# Tuning a minibinder against a bacterial methyltransferase domain, swap by swap

The target, a bacterial methyltransferase domain-containing protein: MPHRKLASLCCFALLISPLSAEEIPPALKEYQGRTIAQTMHYQGAPWLIRESREREEDCTTMVKQLGLKPGMIACDMGCGNGFYTLKMAEVVGAEGRVLAVDIQPEMLRLLQARAEEAEIKNVDRILGDVHDPKLPAGQVDLILCIDVYHEFSHPVQMLAAMRESLKPTGRLVLVEFRAEDENVPIKPLHKMSKDQVNKELTANGFRLARQFDDLPWQHMMFYARDDSPKDEAKLAPEQPPTETEPASK

The starting design, a 63-residue minibinder: MSDEELEKEVQKIIEEILEEYKSAKDPIIPEFHVLLSKKLKKNKGNKQVVEKLQEIFPFAISD

Folding the sequences together gives this model.
């Protein structure tokens, strides 16, 4: 009796035709009136883990404000060598996971070495693309974009892919240097105002659910999918919304 | 200069900046900008080095 299953499987190697890569949209230089910034080269990785960063940015408060809990699946988008990846991994614990995405393979190699040294095992490194983060659909509780969204050359595609990866109750968190504050010591191109973040995200299927403004140089803006459940107070911030509405009547 | 020579020279410069920044009495982001600006000025005759440092730290105010 011939056992033809194996022969059929050999021909089946053609099943895995390479997906056509020819339709990658061109990189944008501007999006919705904003000039898109350049990305940091991986040779800058030692700057990202500088000892003074905690004092400079109040990273402890930022991580607490994410509201991560044990067991969550979180994403560090544009993770670099993993300064926040490892902090997030400790919070979500052994029953949770951090999906660490970067387009530079050298950053992911550096992250791997740091995770091994720290004995942290709940990190999945993902080599993304400028237009596709390679995230699993519908599985992610929280995506952190810290200091990275303003550099996306394909913001529409990236926002769409991040939106599809989020659970219905999930959050996309943008942390950016305040463009509203001229004293913030960063080139204007690498800052974003809240108004500009809101303009871009609401055009791409997101709704502002919360913000946090008490970091030294940055603001945090928390976005829900626009089809998220209406009872957003239950997903709500550790800290109440700012009460500084204008006194105008 | 070759790509390998450029990478090695740039790596040396970055290490010098970061070591000096770490050793500063009160390291703050504007101090990093000052240190980077000094290296850019010192290397102004080497366009490849200047351009690479600016690619590595594109956020820095280093006029």
């Amino acid at each position: 009796m011939p056992h033809r299953k194996l022969a059929s499987l050999c021909c089946f190697a053609l099943l895995i035709s390479p997906l056509s890569a020819e339709e990658i949209p061109p990189a944008l230089k501007e999006y919705q009136g904003r000039t898109i910034a350049q990305t940091m080269h991986y040779q800058g990785a030692p700057w990202l883990i500088r000892e003074s960063r905690e004092r400079e940015e109040d990273c402890t408060t930022m991580v607490k404000q994410l509201g991560l809990k044990p067991g969550m699946i979180a994403c560090d988008m544009g993770c670099g060598n993993g300064f926040y990846t490892l902090k997030m991994a400790e919070v979500v614990g052994a029953e949770g996971r951090v999906l660490a995405v970067d387009i530079q393979p050298e950053m992911l190699r550096l992250l791997q070495a740091r995770a091994e040294e720290a004995e942290i095992k709940n990190v999945d490194r993902i080599l993304g693309d400028v237009h596709d983060p390679k995230l699993p659909a519908g599985q992610v509780d929280l995506i952190l974009c810290i200091d990275v969204y303003h550099e996306f050359s394909h913001p529409v595609q990236m926002l769409a892919a991040m939106r599809e990866s989020l659970k219905p109750t999930g959050r996309l968190v943008l942390v950016e240097f305040r463009a509203e504050d001229e004293n913030v010591p960063i080139k204007p191109l690498h800052k974003m105002s809240k108004d500009q973040v809101n303009k871009e995200l609401t055009a791409n299927g997101f709704r502002l659910a919360r913000q946090f403004d008490d970091l030294p140089w940055q603001h945090m803006m928390f976005y829900a999918r626009d089809d998220s459940p209406k009872d957003e107070a239950k997903l709500a911030p550790e800290q109440p919304p700012t009460e500084t509405e204008p006194a105008s009547k | 200069m070759s790509d390998e020579e450029l990478e090695k020279e740039v790596q040396k410069i970055i290490e010098e900046i970061l070591e000096e920044y770490k050793s500063a009495k009160d390291p703050i982001i504007p101090e990093f900008h000052v240190l980077l600006s000094k290296k850019l000025k010192k290397n102004k005759g080497n366009k490849q080095v200047v351009e690479k440092l600016q690619e590595i730290f594109p956020f820095a105010i280093s006029d």

The site on the target has two main parts. One runs from Gln38 to Glu56 and includes His41, Gln43 and Trp47 in a mix of helix and loop. The other is a loop carrying Pro185, Ile186, Lys187 and His190, with Phe177 and Trp217 also at the site. The binder meets them with three helices and its loops.

Every structure and outcome here is computed, and none is measured. Each step makes one or two swaps in the running best, which at first is the starting design.

## Arginine in place of Ile29, asparagine in place of His33

What happens when both swaps enter the binder's second helix together?

Result: the pair underperforms in silico. Ile29 rests against the target's Pro185, whereas arginine only grazes the target's Glu51. Asn33 trades histidine's faint contact with Pro185 for hydrogen bonds to the target's Trp47 and Glu56. The binder shifts, gaining a salt bridge to the target's Arg55, but its Leu18 and Tyr21 come off Trp47. This step alone cannot say which swap is responsible.

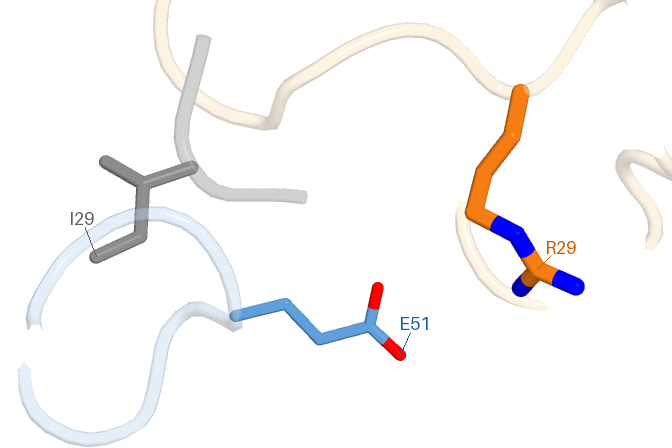
Arginine in place of Ile29 near the target's Glu51, with the old binder laid onto the new pose, the old side chain gray, the new one orange and target residues blue. These views use one predicted model apiece and draw its polar contacts as dashes; the text goes by what most predictions agree on, which may be fewer bonds.

## Leucine in place of Pro27

How does leucine fare in the loop before the binder's second helix?

Result: it is predicted to destabilize the complex. Pro27's backbone hydrogen-bonds to the target's Arg55, while leucine simply leans against that residue. Proline's rigid ring may help hold the loop in position for the bond.

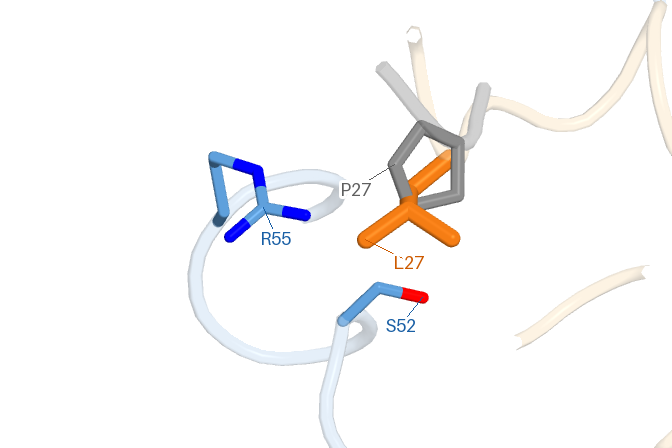
Leucine in place of Pro27, beside the target's Ser52 and Arg55.

## Arginine in place of Lys41

Does exchanging one positive side chain for another in the binder's second helix matter?

Result: predicted binding is essentially unchanged. Neither residue makes lasting contact with the target, which probably explains the indifference. The running best keeps its lysine.

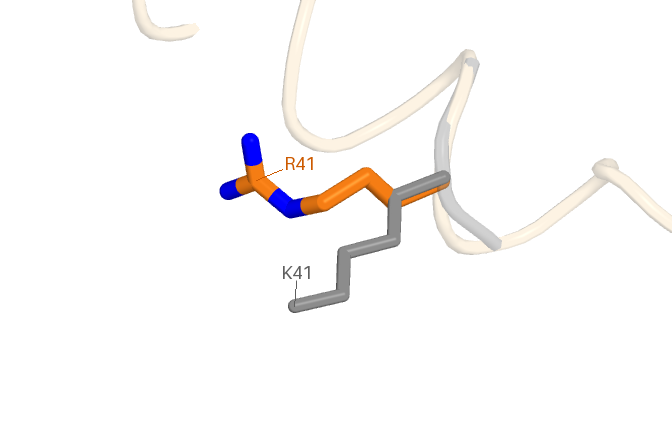
Arginine in place of the binder's Lys41, with no target residue close enough to draw.

## Lysine in place of His33

What does a long, charged side chain do at this second-helix position?

Result: the design underperforms in silico. Like histidine, lysine only brushes the target's Pro185. Farther along the binder, Pro58 loses its hydrogen bond to the target's His190, and Ile61 comes away from the target's Ile186 and Lys187. The charge apparently finds no partner while the binder's tail loosens.

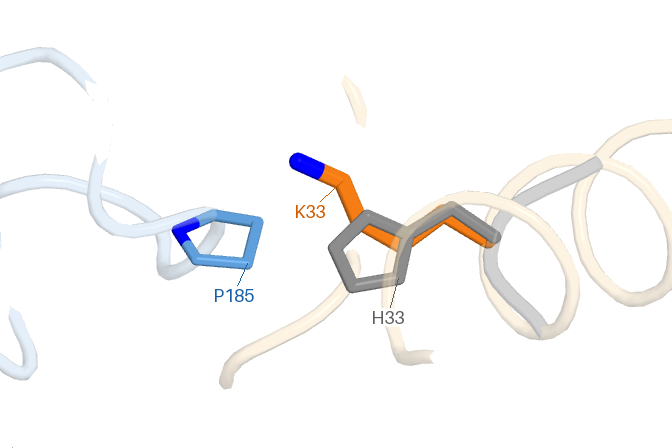
Lysine in place of His33, near the target's Pro185.

## Glutamine in place of Ile56

How does the binder's third helix respond to a polar residue here?

Result: the swap is predicted to destabilize the complex severely. Ile56 nestles against the target's His41 and Gln43, and with glutamine no reliable binding arrangement emerges. Those target residues are polar, but their ring face and carbon chain can still suit a hydrophobic neighbor.

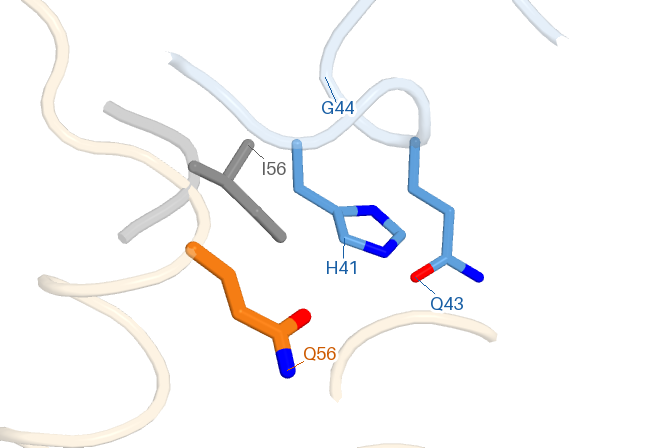
Glutamine in place of the binder's Ile56, with the target's His41, Gln43 and Gly44.

## Tryptophan in place of His33

What about a larger ring at binder position 33?

Result: it performs about level with the running best in silico. Where histidine hardly reaches the target's Pro185, tryptophan hydrogen-bonds to that residue's backbone and lies against the target's Trp47. However, the binder's Tyr21 loses its packing with Trp47, as does its Lys52 with the target's His41. Gains and losses may cancel, and histidine stays.

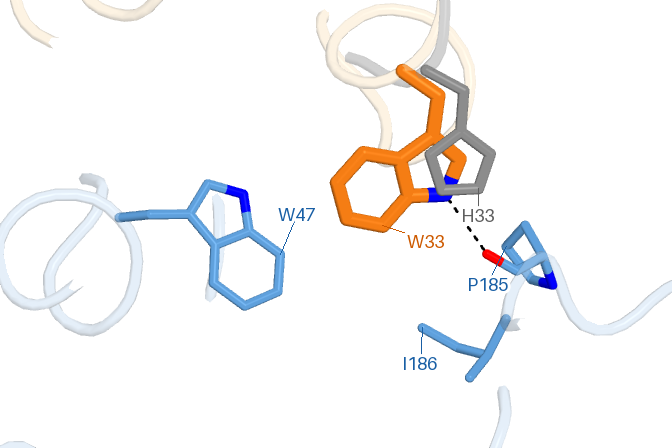
Tryptophan in place of His33, among the target's Trp47, Pro185 and Ile186.

## Serine in place of Ala60

What does one added hydroxyl do in the binder's tail loop?

Result: the variant underperforms by a wide margin in silico. Ala60 only skims the target's Lys187, yet the serine version yields no trustworthy placement of the binder. That slight contact does not explain so large an effect.

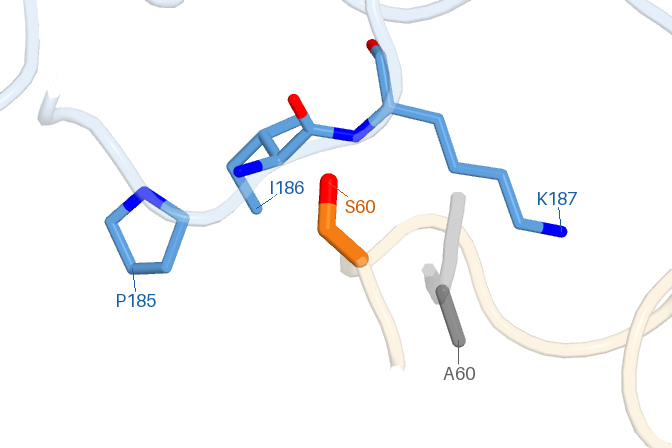
Serine in place of Ala60, beside the target's Pro185, Ile186 and Lys187.

## Tryptophan in place of Leu18

How does a bulkier hydrophobic residue fare in the binder's first helix?

Result: the complex is predicted to be less stable. Tryptophan keeps leucine's contacts with the target's Pro46 and Trp47 and also reaches its Arg50. New hydrogen bonds appear elsewhere, but the binder's Phe57 loses contact with Trp47. The extra bulk may disturb the fit around that ring.

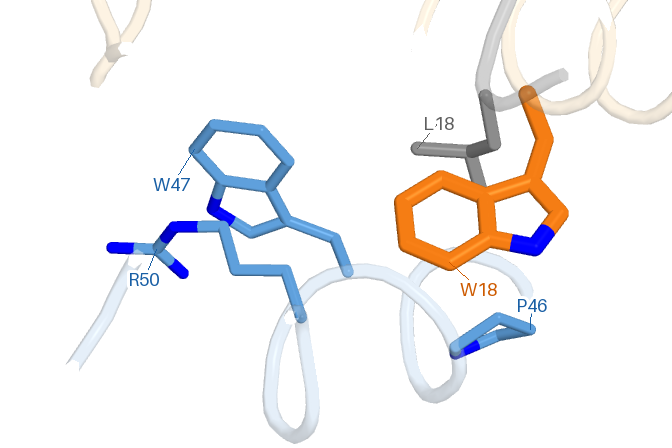
Tryptophan in place of Leu18, with the target's Pro46, Trp47 and Arg50.

## Histidine in place of Tyr21, valine in place of Ile29

What follows from smaller side chains in the binder's first and second helices?

Result: together they are predicted to destabilize the complex sharply. Tyr21 lies against the target's Trp47 and hydrogen-bonds to its Glu56, while histidine turns to the target's Arg50 and Ser52. Valine loses isoleucine's hold on the target's Pro185. Backbone hydrogen bonds to the target's Arg55 and His41 also disappear. Both side chains may be too short, but their effects cannot be separated.

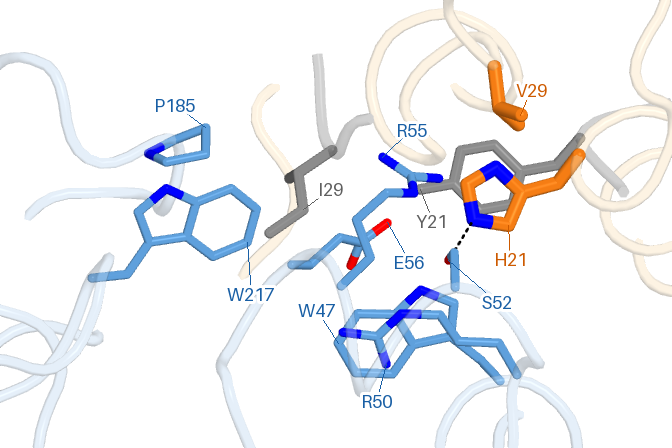
Histidine in place of Tyr21 and valine in place of Ile29, with target residues including Trp47, Arg50, Ser52, Glu56 and Pro185.

## Asparagine in place of His33

How does this second-helix swap behave on its own?

Result: it outperforms the starting design in silico and becomes the running best. Histidine's glancing contact gives way to a hydrogen bond with the backbone of the target's Pro185. Tryptophan makes such a bond too, but the compact amide seems to manage it without costing other contacts. The first step's setback therefore probably comes from Arg29, alone or in combination with Asn33.

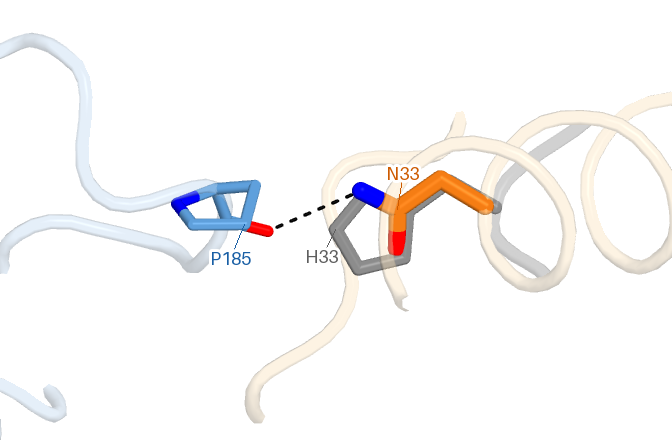
Asparagine in place of His33, next to the target's Pro185.

## Arginine in place of Gln11

What does a positive charge do at this spot in the binder's first helix?

Result: predicted stability stays about the same. Both side chains only graze the target's Gln43, so the charge seems to have little to act on. Gln11 is retained.

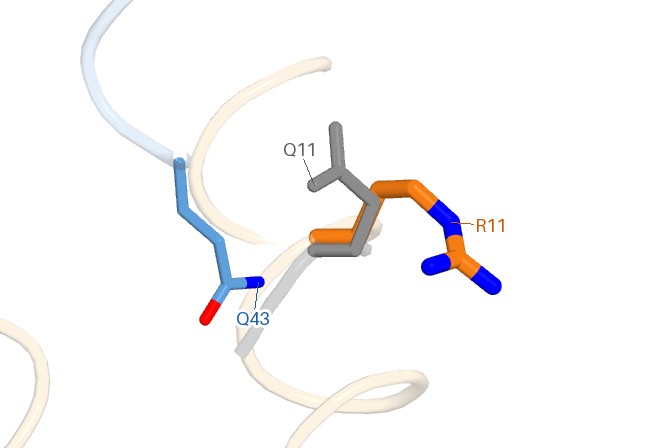
Arginine in place of Gln11, near the target's Gln43.

## Asparagine in place of Ile28, tryptophan in place of Phe59

What comes of changing two binder loops at once?

Result: the pair is predicted to stabilize the complex, and both swaps carry forward. Asn28 settles against the target's Glu56, which isoleucine scarcely reaches. Trp59 gives up phenylalanine's contact with the target's Met40 but keeps those with Trp47, Ile186 and His190, plus the backbone hydrogen bond to Lys187. The binder's Tyr21 and Ile29 also pick up the target's Arg50 and Trp217, respectively. An amide may suit the acidic neighbor and a broader ring the pocket, but neither swap can claim the credit alone.

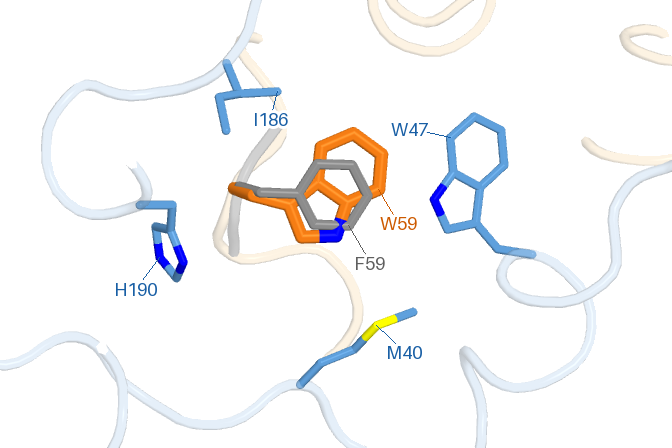
Tryptophan in place of Phe59, among the target's Met40, Trp47, Ile186 and His190.

## Histidine in place of Trp59

How does a smaller, more polar ring do in the binder's tail?

Result: it underperforms heavily in silico. Trp59 sits among the target's Trp47, Ile186 and His190, whereas the histidine variant finds no dependable binding position. Histidine offers less hydrophobic surface, and its nitrogens may be costly to bury there.

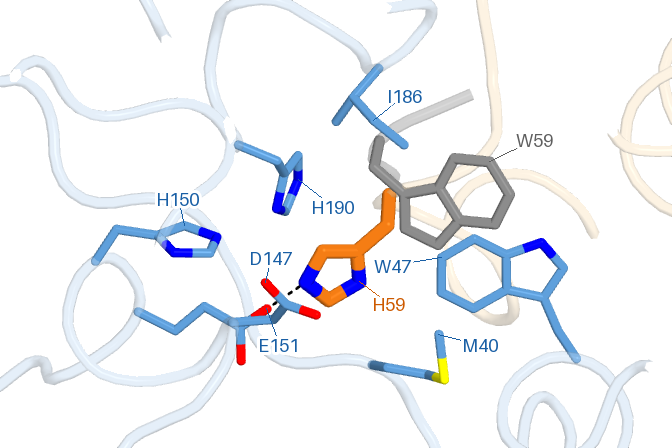
Histidine in place of Trp59, with target residues including Met40, Trp47, Ile186 and His190.

## Tyrosine in place of Glu7

What happens when an aromatic ring replaces an acid early in the binder's first helix?

Result: the variant outperforms the running best in silico and takes over. Glutamate's hydrogen bond to the target's Tyr42 goes, but the backbone bond to the target's Gln43 remains. Tyr7 now packs against Gln43, as does the binder's Val10. Covering that glutamine may be worth more than the lost bond and a salt bridge lost between the binder's Asp26 and the target's Arg55.

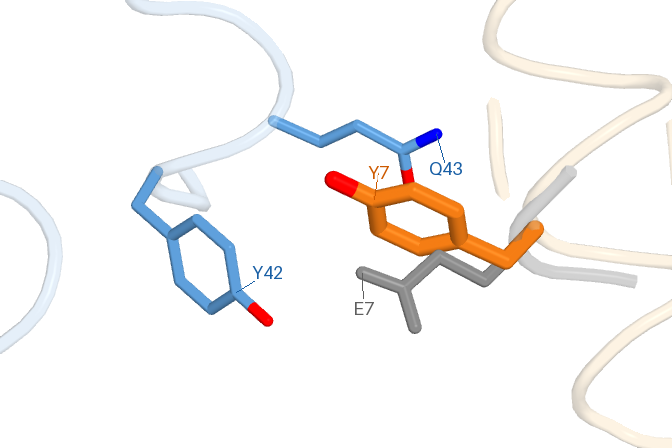
Tyrosine in place of Glu7, beside the target's Tyr42 and Gln43.

## Glycine in place of Trp59

What if this tail position has no side chain at all?

Result: the swap is predicted to destabilize the complex. Glycine preserves the backbone hydrogen bond to the target's Lys187 but loses all of tryptophan's packing with Trp47, Ile186 and His190. The drop is milder than with histidine, suggesting that an empty pocket costs less than a poorly matched polar occupant.

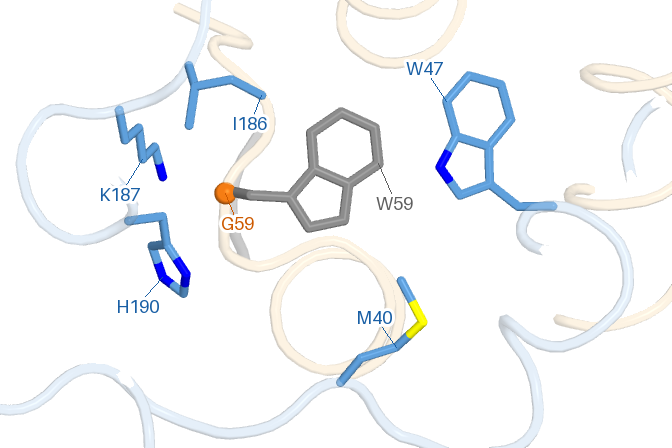
Glycine in place of Trp59, with the target's Met40, Trp47, Ile186, Lys187 and His190.

## Isoleucine in place of Val10

Does one extra carbon in the binder's first helix make a difference?

Result: the two designs are roughly tied in silico. Either side chain rests on the target's Gln43. The salt bridge to the target's Arg55 and a backbone bond to its His41 return, while the binder's Gln11 loses a hydrogen bond to Gln43. With no clear net gain, valine stays.

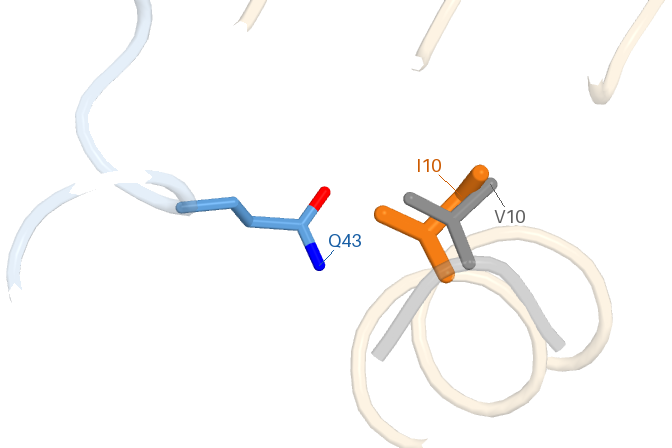
Isoleucine in place of Val10, against the target's Gln43.

## The best design

The best design has tyrosine in place of Glu7, asparagine in place of both Ile28 and His33, and tryptophan in place of Phe59. It far outperforms the starting design in silico, with a confidently predicted interface.

Its sequence: MSDEELYKEVQKIIEEILEEYKSAKDPNIPEFNVLLSKKLKKNKGNKQVVEKLQEIFPWAISD

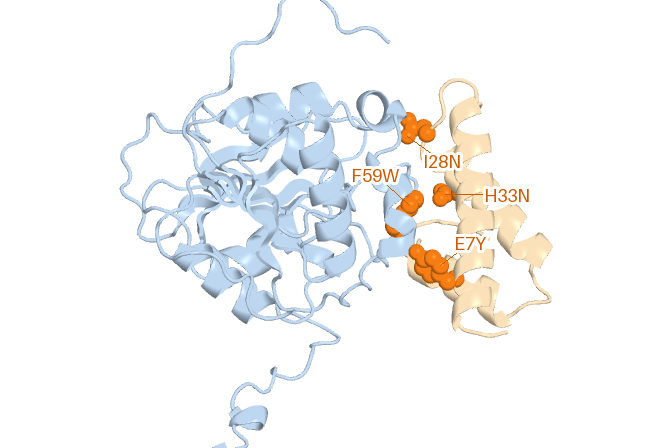
The whole final complex, with the target pale blue, the binder pale orange and the side chains that differ from the start as orange spheres.

## What this target wants from a binder

The predictions favor hydrophobic cover for the target's Trp47, supplied by the binder's Leu18, Tyr21, Phe32, Phe57 and Trp59. Binder position 59 does best with a large, mostly nonpolar ring that also reaches the target's Ile186 and His190. Around the target's Gln43, they favor packing from the binder's Tyr7, Val10, Ile14 and Ile56.

At the target's Pro185, the preferred arrangement is isoleucine at binder position 29 and a compact hydrogen-bonding amide at 33. Asn28, tested only alongside Trp59, meets the target's Glu56 and Trp217. The binder's Pro27 and Ala60 are best kept, while its positions 10, 11 and 41 tolerate the swaps tried.

The predictions argue against glutamine at binder position 56, histidine or glycine at 59, lysine at 33 and extra bulk at 18. Shortening 21 and 29 together is also disfavored, as probably is arginine at 29. New contacts tend not to pay when they come at the cost of existing packing on the target's Trp47.